Interviewer: The target is an NAD(P)H nitroreductase from Bacillales: MAIQTTIQERRTVRELETTSIPRETLYKLLEIASYAPFHSKQEPWHVTIIEDPNEKQHFLEQVLVSYQRTGVTSNYTEEQHEKLRQSYTSYYHDTPLHLLVTTDREDTEKKQLESVGATSAFIQNLQLSAWEEEIGVVWRTNPYIFDEEFGRAMGVPEDQKMIGSLHLGYPKRVPKKKERKSVESWTQTLNQVLGIE

The starting design is a 78-residue minibinder: MRETAEERARRLLRYYIIDIAPVADPIMQDPNLTLEQKAELILEYGDADDFDDYVDDDDDDAFSFVSLVRAFRDFFRR

Backbone model:
């Protein structure tokens, strides 16, 4: 299997089976993903596994509380909030594995850019490795990722910054490939950018 | 008999509601937008990779992201 084929065929998968992912499989994928490059002295990424029913329940409840706090659901009636809670309960429990991924919080723009970039490379390695095991992933940056109170409720230390949540499982359906723009539409030489013939 | 696009959207909403709900409220409340325009905005402001691949232009029925947004709206009316 060529690496280029895996990169091109990987899809974000939202429709996931309830079948559990073996913990040994997860740790193998995380180990492979940890070969992402980084500039800091140590690997900047951190992963919280959310798999037990009590962990999933806490996660979904904190998401919904965050949405009330941050105004996402501020116009919801109590009945609408309960309907949303029921839907989230179903999805979060039926999804076999969730990961919350954070990175080291840094004190300069340069270091923070490098930390976020390295952790994003780690996540992409994880998504590609999972694909080769027929595991689908969706990577989310919903509003709760930016809510510091949500972070505290999920146990994220003050010296870490949330990057996203990942939802993982075996695909029920693989989405159709979306065509990509031609390389020429987003690639120029410096001479082209500067108008030098 | 095959499932209609609306029946499919209601069945599948559980997978997509967590993509729609975080961005939907101000968009859905705008009286000047058609449902299609609302769906386009929700796609644009969505926060997951490959979000617009919900649309399957090879299907022989009318299932689309608009169908999911309609199902989302109707979910809260029931």

Where does it sit?

Designer: The binder's first helix lies against target Tyr88, Tyr91, Arg14 and Arg140. Its acidic middle faces basic target loops, and its last helix meets target Gln80 and Lys83. All structures and outcomes here are computed, with no experimental confirmation.

Interviewer: Each variant mutates the reference, the best binder so far. True or false: Gln29→Leu/Tyr54→Glu binds less tightly.

Designer: True, as predicted. Binder position 54 shifts from target Arg14 to Pro175, while position 29 still only grazes target Asn75. Losing the ring against arginine may be the cost.

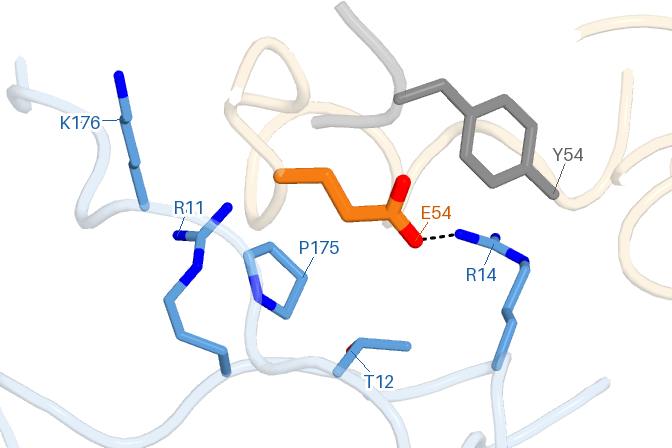
Tyr54→Glu, old binder overlaid on the new pose, with the old side chain gray, the new orange, and target residues including Arg14 and Pro175 blue. These views use one predicted model apiece and draw its polar contacts as dashes; some don't hold up in repeat predictions, and the text doesn't count them.

Interviewer: Would Asp19→Arg/Asp50→Glu hurt the binder's grip?

Designer: Yes, predicted binding falls sharply. Binder Asp19 pairs with target Arg14 and Arg140, and binder Asp50 with target Arg10 and Arg180. The variant has no reliable pose, but arginine among arginines plausibly brings repulsion.

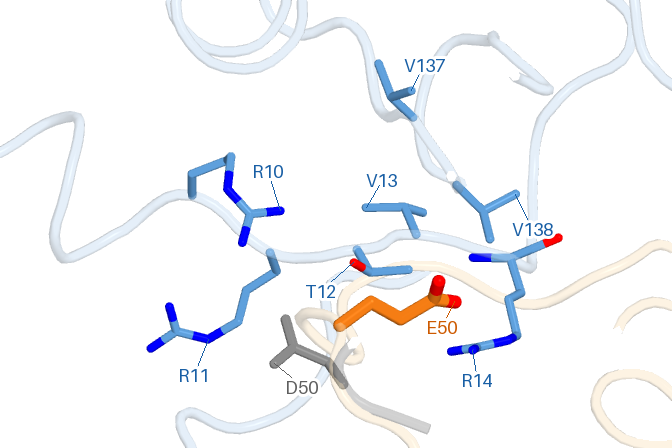
Asp50→Glu, overlaid on the earlier pose, near target Arg10 and Arg14.

Interviewer: Is Ile17→Ser/Ile18→Tyr better, worse or the same?

Designer: Far worse in the prediction, with no trustworthy placement. In the reference, binder Ile17 rests on target Leu84 and Ser87, and binder Ile18 among target Tyr88, Tyr91 and Tyr92. Serine may cover too little, or tyrosine may crowd its neighbours.

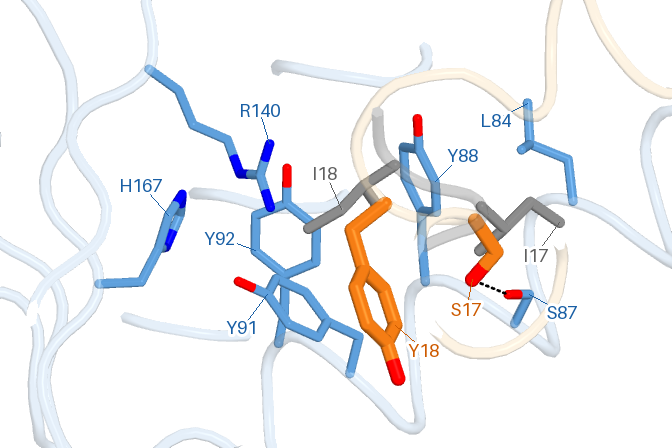
Ile17→Ser/Ile18→Tyr near target Leu84, Tyr88 and Tyr91.

Interviewer: Is Asp19→Glu/Phe75→Met a gain or a loss?

Designer: A large predicted loss, with the new contacts uncertain. Glutamate keeps the charge but may be too long for target Arg14 and Arg140. Methionine also removes a ring from target Lys83, so either could be responsible.

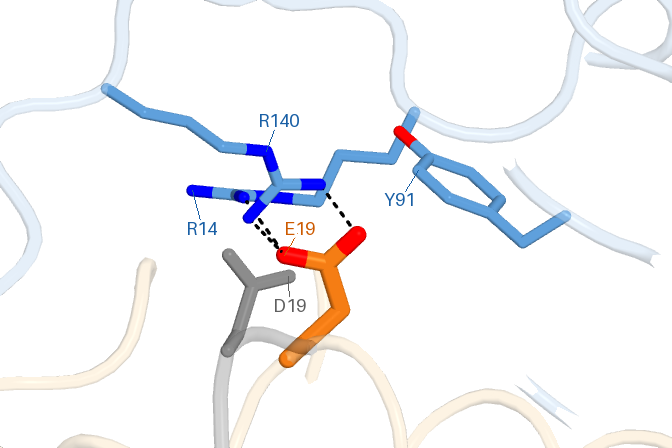
Asp19→Glu near target Arg14, Tyr91 and Arg140.

Interviewer: Does Ile18→Pro/Asp25→His/Asp53→Gln/Ala62→Asp reduce binding?

Designer: No, predicted binding increases, and this becomes the reference. Binder Pro18 keeps target Tyr91 and Arg140 but leaves Tyr88 and Tyr92. Binder His25 lies against target Asn75 and Tyr76, hydrogen-bonding to the former's backbone. Binder Gln53 trades a salt bridge with target Arg14 for hydrogen bonds to the target Lys176 backbone. Binder position 62 makes no lasting contact. No single mutation can take the credit.

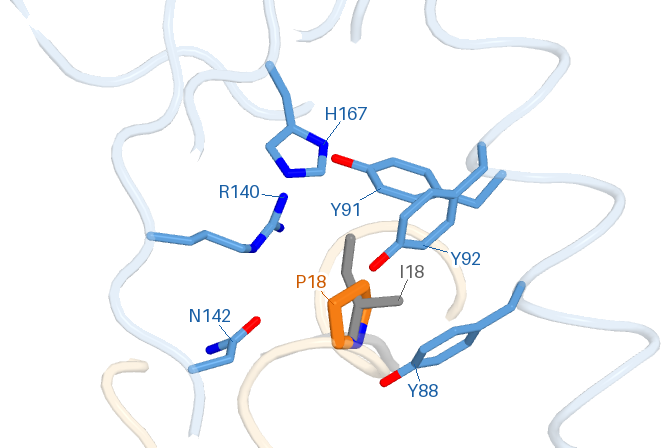
Ile18→Pro near target Tyr88, Tyr91 and Arg140.

Interviewer: True or false: Asp47→Gly/Phe75→Leu binds less tightly than the reference.

Designer: True, it is predicted to bind less tightly. Binder Gly47 keeps the backbone hydrogen bond to target Arg14, but binder Leu75 loses the ring's packing against target Lys83 and Ser87. Glycine might also loosen the loop.

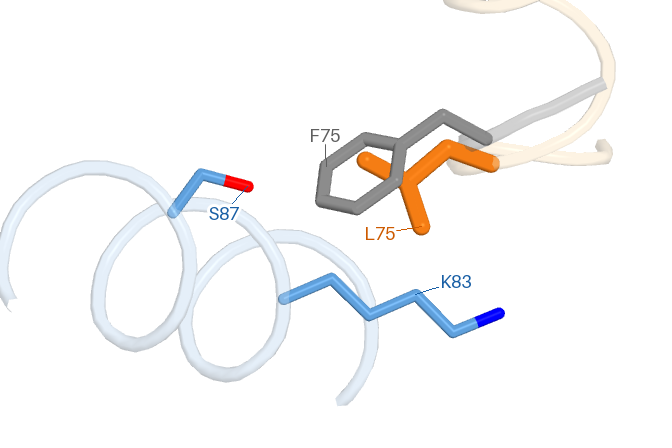
Phe75→Leu beside target Lys83 and Ser87.

Interviewer: Would Ala48→Trp/Tyr54→Glu hurt the grip?

Designer: Yes, binding is expected to weaken. Binder Trp48 finds no stable partner. Binder Glu54 touches only target Lys176, whereas tyrosine reaches target Arg14, Glu15, Arg173 and Pro175. Both variants with this glutamate lose, suggesting that charge cannot replace the ring.

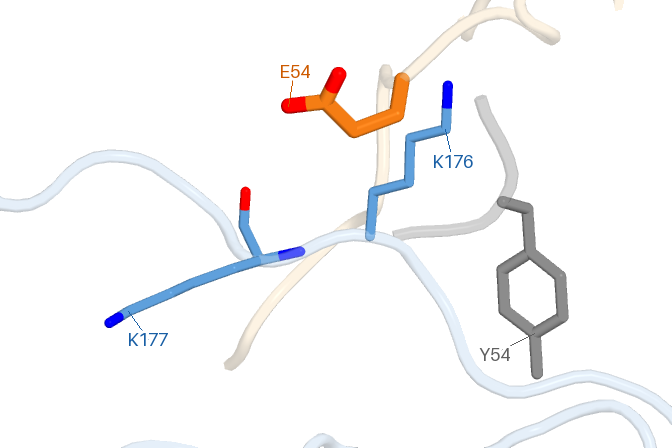
Tyr54→Glu, old binder overlaid on the new pose, near target Lys176 and Lys177.

Interviewer: Is Tyr16→Phe/Arg78→Phe better, worse or the same?

Designer: Better, by prediction, so it becomes the reference. Binder Phe16 still rests on target Arg14 without the hydroxyl. Binder Phe78 settles against target Gln80, where arginine only brushed target Lys83, and binder Arg77 gains a salt bridge to target Glu79. A better-seated tail may contribute.

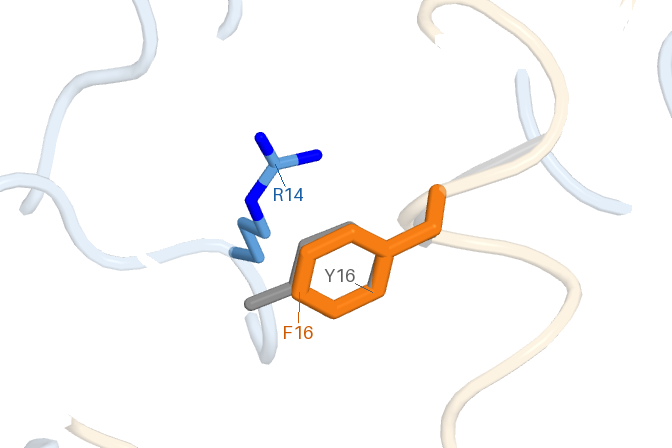
Tyr16→Phe beside target Arg14.

Interviewer: Is Arg14→Lys/Gln53→Glu a gain or a loss?

Designer: Seemingly a wash for predicted binding, so the reference stays. Binder Lys14 preserves a hydrogen bond to target Ser90 and the salt bridge to target Asp94. Binder Glu53 keeps the backbone pairing with target Lys176.

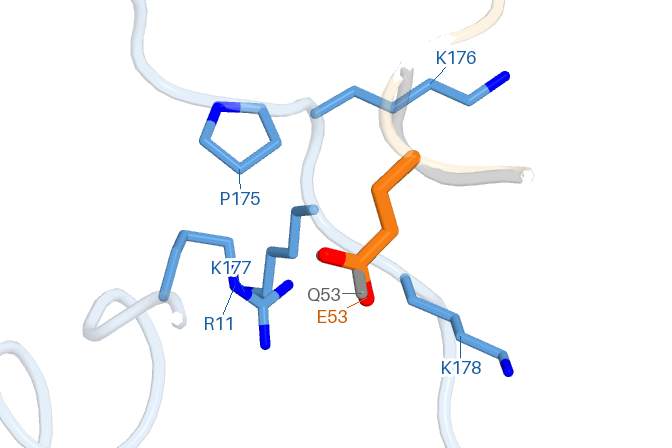
Gln53→Glu near target Lys176 and Lys178.

Interviewer: Does Arg14→Asn/Phe16→Tyr/Pro22→Val/Phe76→Asn reduce binding?

Designer: Yes, drastically in the prediction, leaving no dependable pose. The binder gives up the charge facing target Asp94, the proline against target Tyr67 and Pro143, and the ring against target Lys83 and Leu84. Any could matter; binder Tyr16, tolerated earlier, is less suspect.

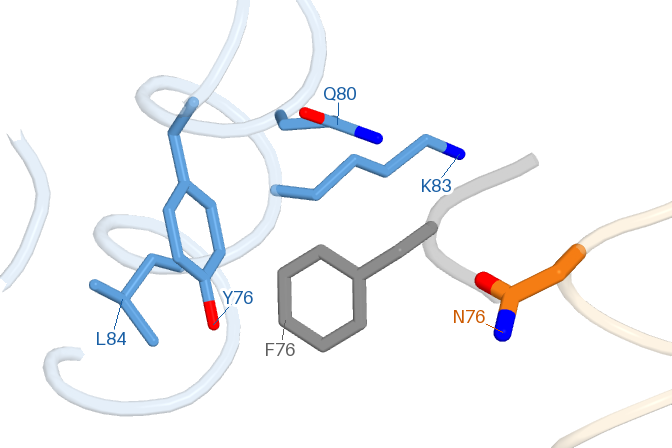
Phe76→Asn, overlaid on the earlier pose, near target Gln80, Lys83 and Leu84.

Interviewer: True or false: Gln29→Leu/Phe72→Tyr binds less tightly.

Designer: False; it is modelled as binding more tightly and becomes the reference. Binder Leu29 merely skims target Asn75, and binder position 72 skims target Tyr76 with either ring. Binder Ile17 regains target Tyr88, but other contacts vanish, so the contacts don't explain the gain.

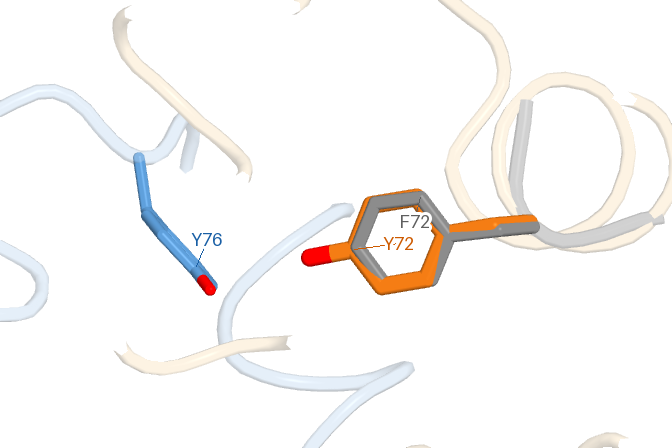
Phe72→Tyr beside target Tyr76.

Interviewer: Would Ala21→Lys/His25→Gly hurt the grip?

Designer: Yes, the predicted grip weakens greatly. Binder Lys21 makes more contact than alanine, reaching target Tyr67, Leu84 and Tyr88, but that largely nonpolar patch may suit a charge poorly. Binder Gly25 loses histidine's hold on target Asn75 and Tyr76.

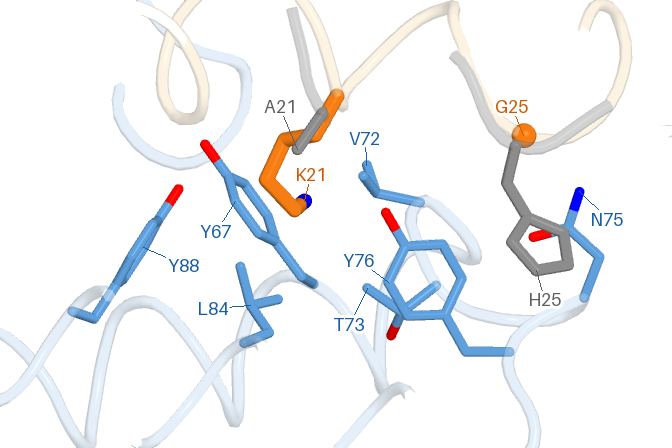
Ala21→Lys/His25→Gly near target Tyr67, Asn75, Tyr76 and Leu84.

Interviewer: Is Arg11→Met/Ala48→Ser/Tyr54→Val/Val55→Phe better, worse or the same?

Designer: Far worse, as computed. Binder positions 11, 54 and 55 all disengage, losing the salt bridge to target Glu15, packing against target Arg14 and Pro175, and a backbone bond to target Lys176. A new hydrogen bond from binder Ser48 to target Arg14 apparently cannot compensate.

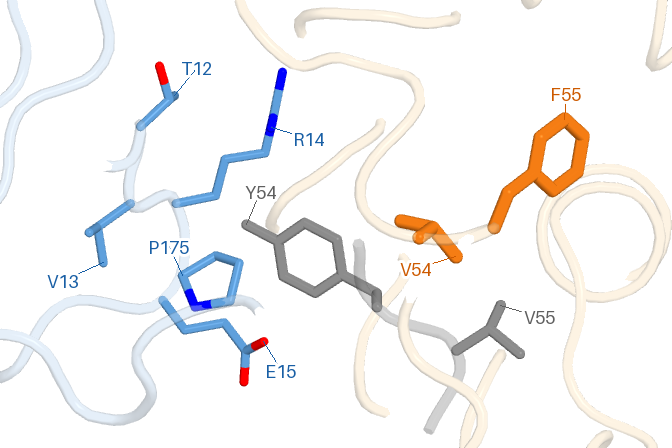
Tyr54→Val/Val55→Phe near target Arg14, Glu15 and Pro175.

Interviewer: Is Arg14→Glu/Gln53→Arg/Asp57→Glu/Tyr72→Ile a gain or a loss?

Designer: A heavy predicted loss. Binder Glu14 and Glu57 lose the salt bridges to target Asp94 and Lys176 respectively, while binder Arg53 puts positive charge beside target Lys178. Binder Ile72 drops a faint contact with target Tyr76. Poorer charge pairing is a likely cause.

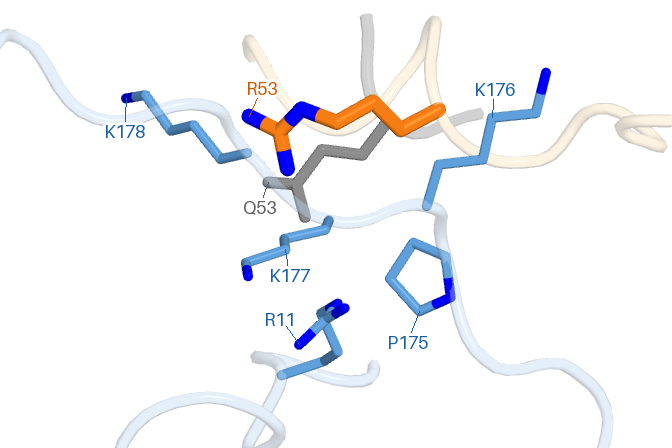
Gln53→Arg near target Lys176 and Lys178.

Interviewer: Does Pro18→Ile/His25→Asp reduce binding?

Designer: Yes, restoring these starting residues cuts predicted binding sharply. Binder Ile18 recovers target Tyr88 and Tyr92 but leaves Arg140, and binder Asp25 bonds to target Tyr76 instead of the Asn75 backbone. Binder Tyr15 also loses backbone bonds to target Arg14 and Arg140. The pair matters here, though their shares are unresolved.

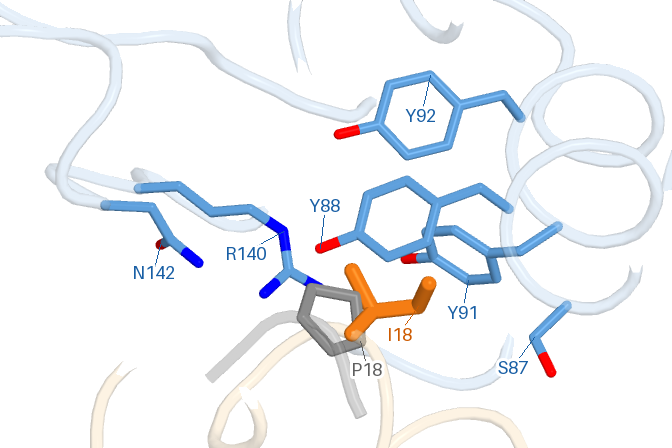
Pro18→Ile near target Tyr88, Tyr91, Tyr92 and Arg140.

Interviewer: True or false: Asp47→Phe/Phe76→Ala binds less tightly.

Designer: True, according to the prediction. Binder Phe47 adds packing against target Asn142 and Pro143, but binder Ala76 keeps only a backbone bond to target Gln80. Uncovering target Lys83 and Leu84 may outweigh the addition.

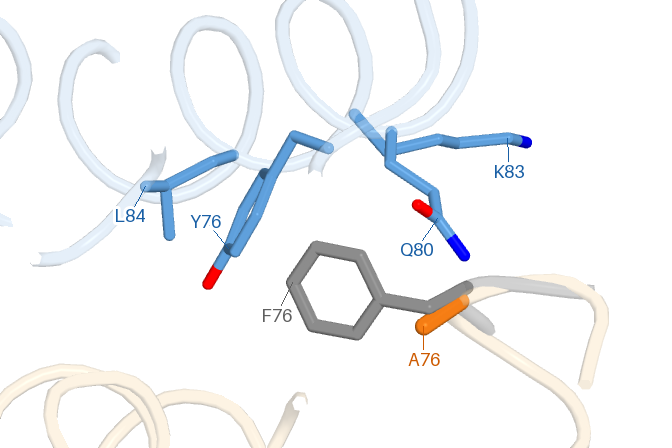
Phe76→Ala near target Gln80, Lys83 and Leu84.

Interviewer: Which design comes out best?

Designer: The one carrying Tyr16→Phe/Ile18→Pro/Asp25→His/Gln29→Leu/Asp53→Gln/Ala62→Asp/Phe72→Tyr/Arg78→Phe. Its interface is confidently modelled, and its predicted binding is far better than the start's: MRETAEERARRLLRYFIPDIAPVAHPIMLDPNLTLEQKAELILEYGDADDFDQYVDDDDDDDFSFVSLVRAYRDFFRF

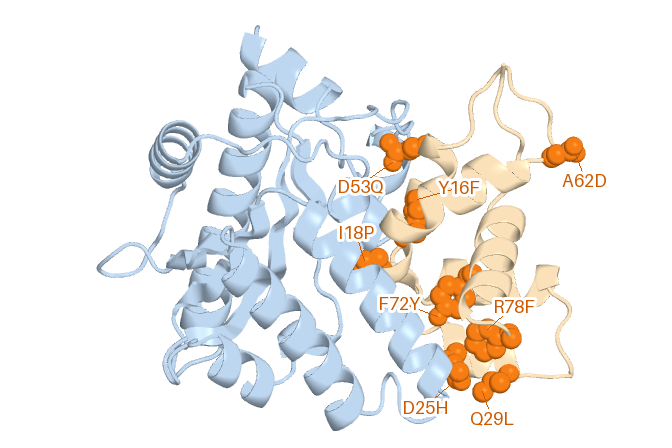
The final complex, target pale blue and binder pale orange, with side chains that differ from the start as orange spheres.

Interviewer: What does this target want from a binder?

Designer: On and just after the binder's first helix, the predictions favor a positive charge at 14 for target Asp94, aspartate at 19 for target Arg14 and Arg140, and nonpolar residues at 17 and 22 for target Tyr88 and Tyr67. They favor binder Pro18 and His25 together, facing target Tyr91 and Asn75 respectively.

Further along, they favor aromatic rings at binder 54, against target Arg14 and Pro175, and at binder 75 and 76, around target Lys83. Binder 53 pairs with the target Lys176 backbone and appears to accept glutamine or glutamate.

They disfavor reversing the charge at binder 14 or 19, putting lysine at 21, and removing those rings, even for an acid beside a basic loop. Since mutations always come in groups here, each single-position preference remains an inference.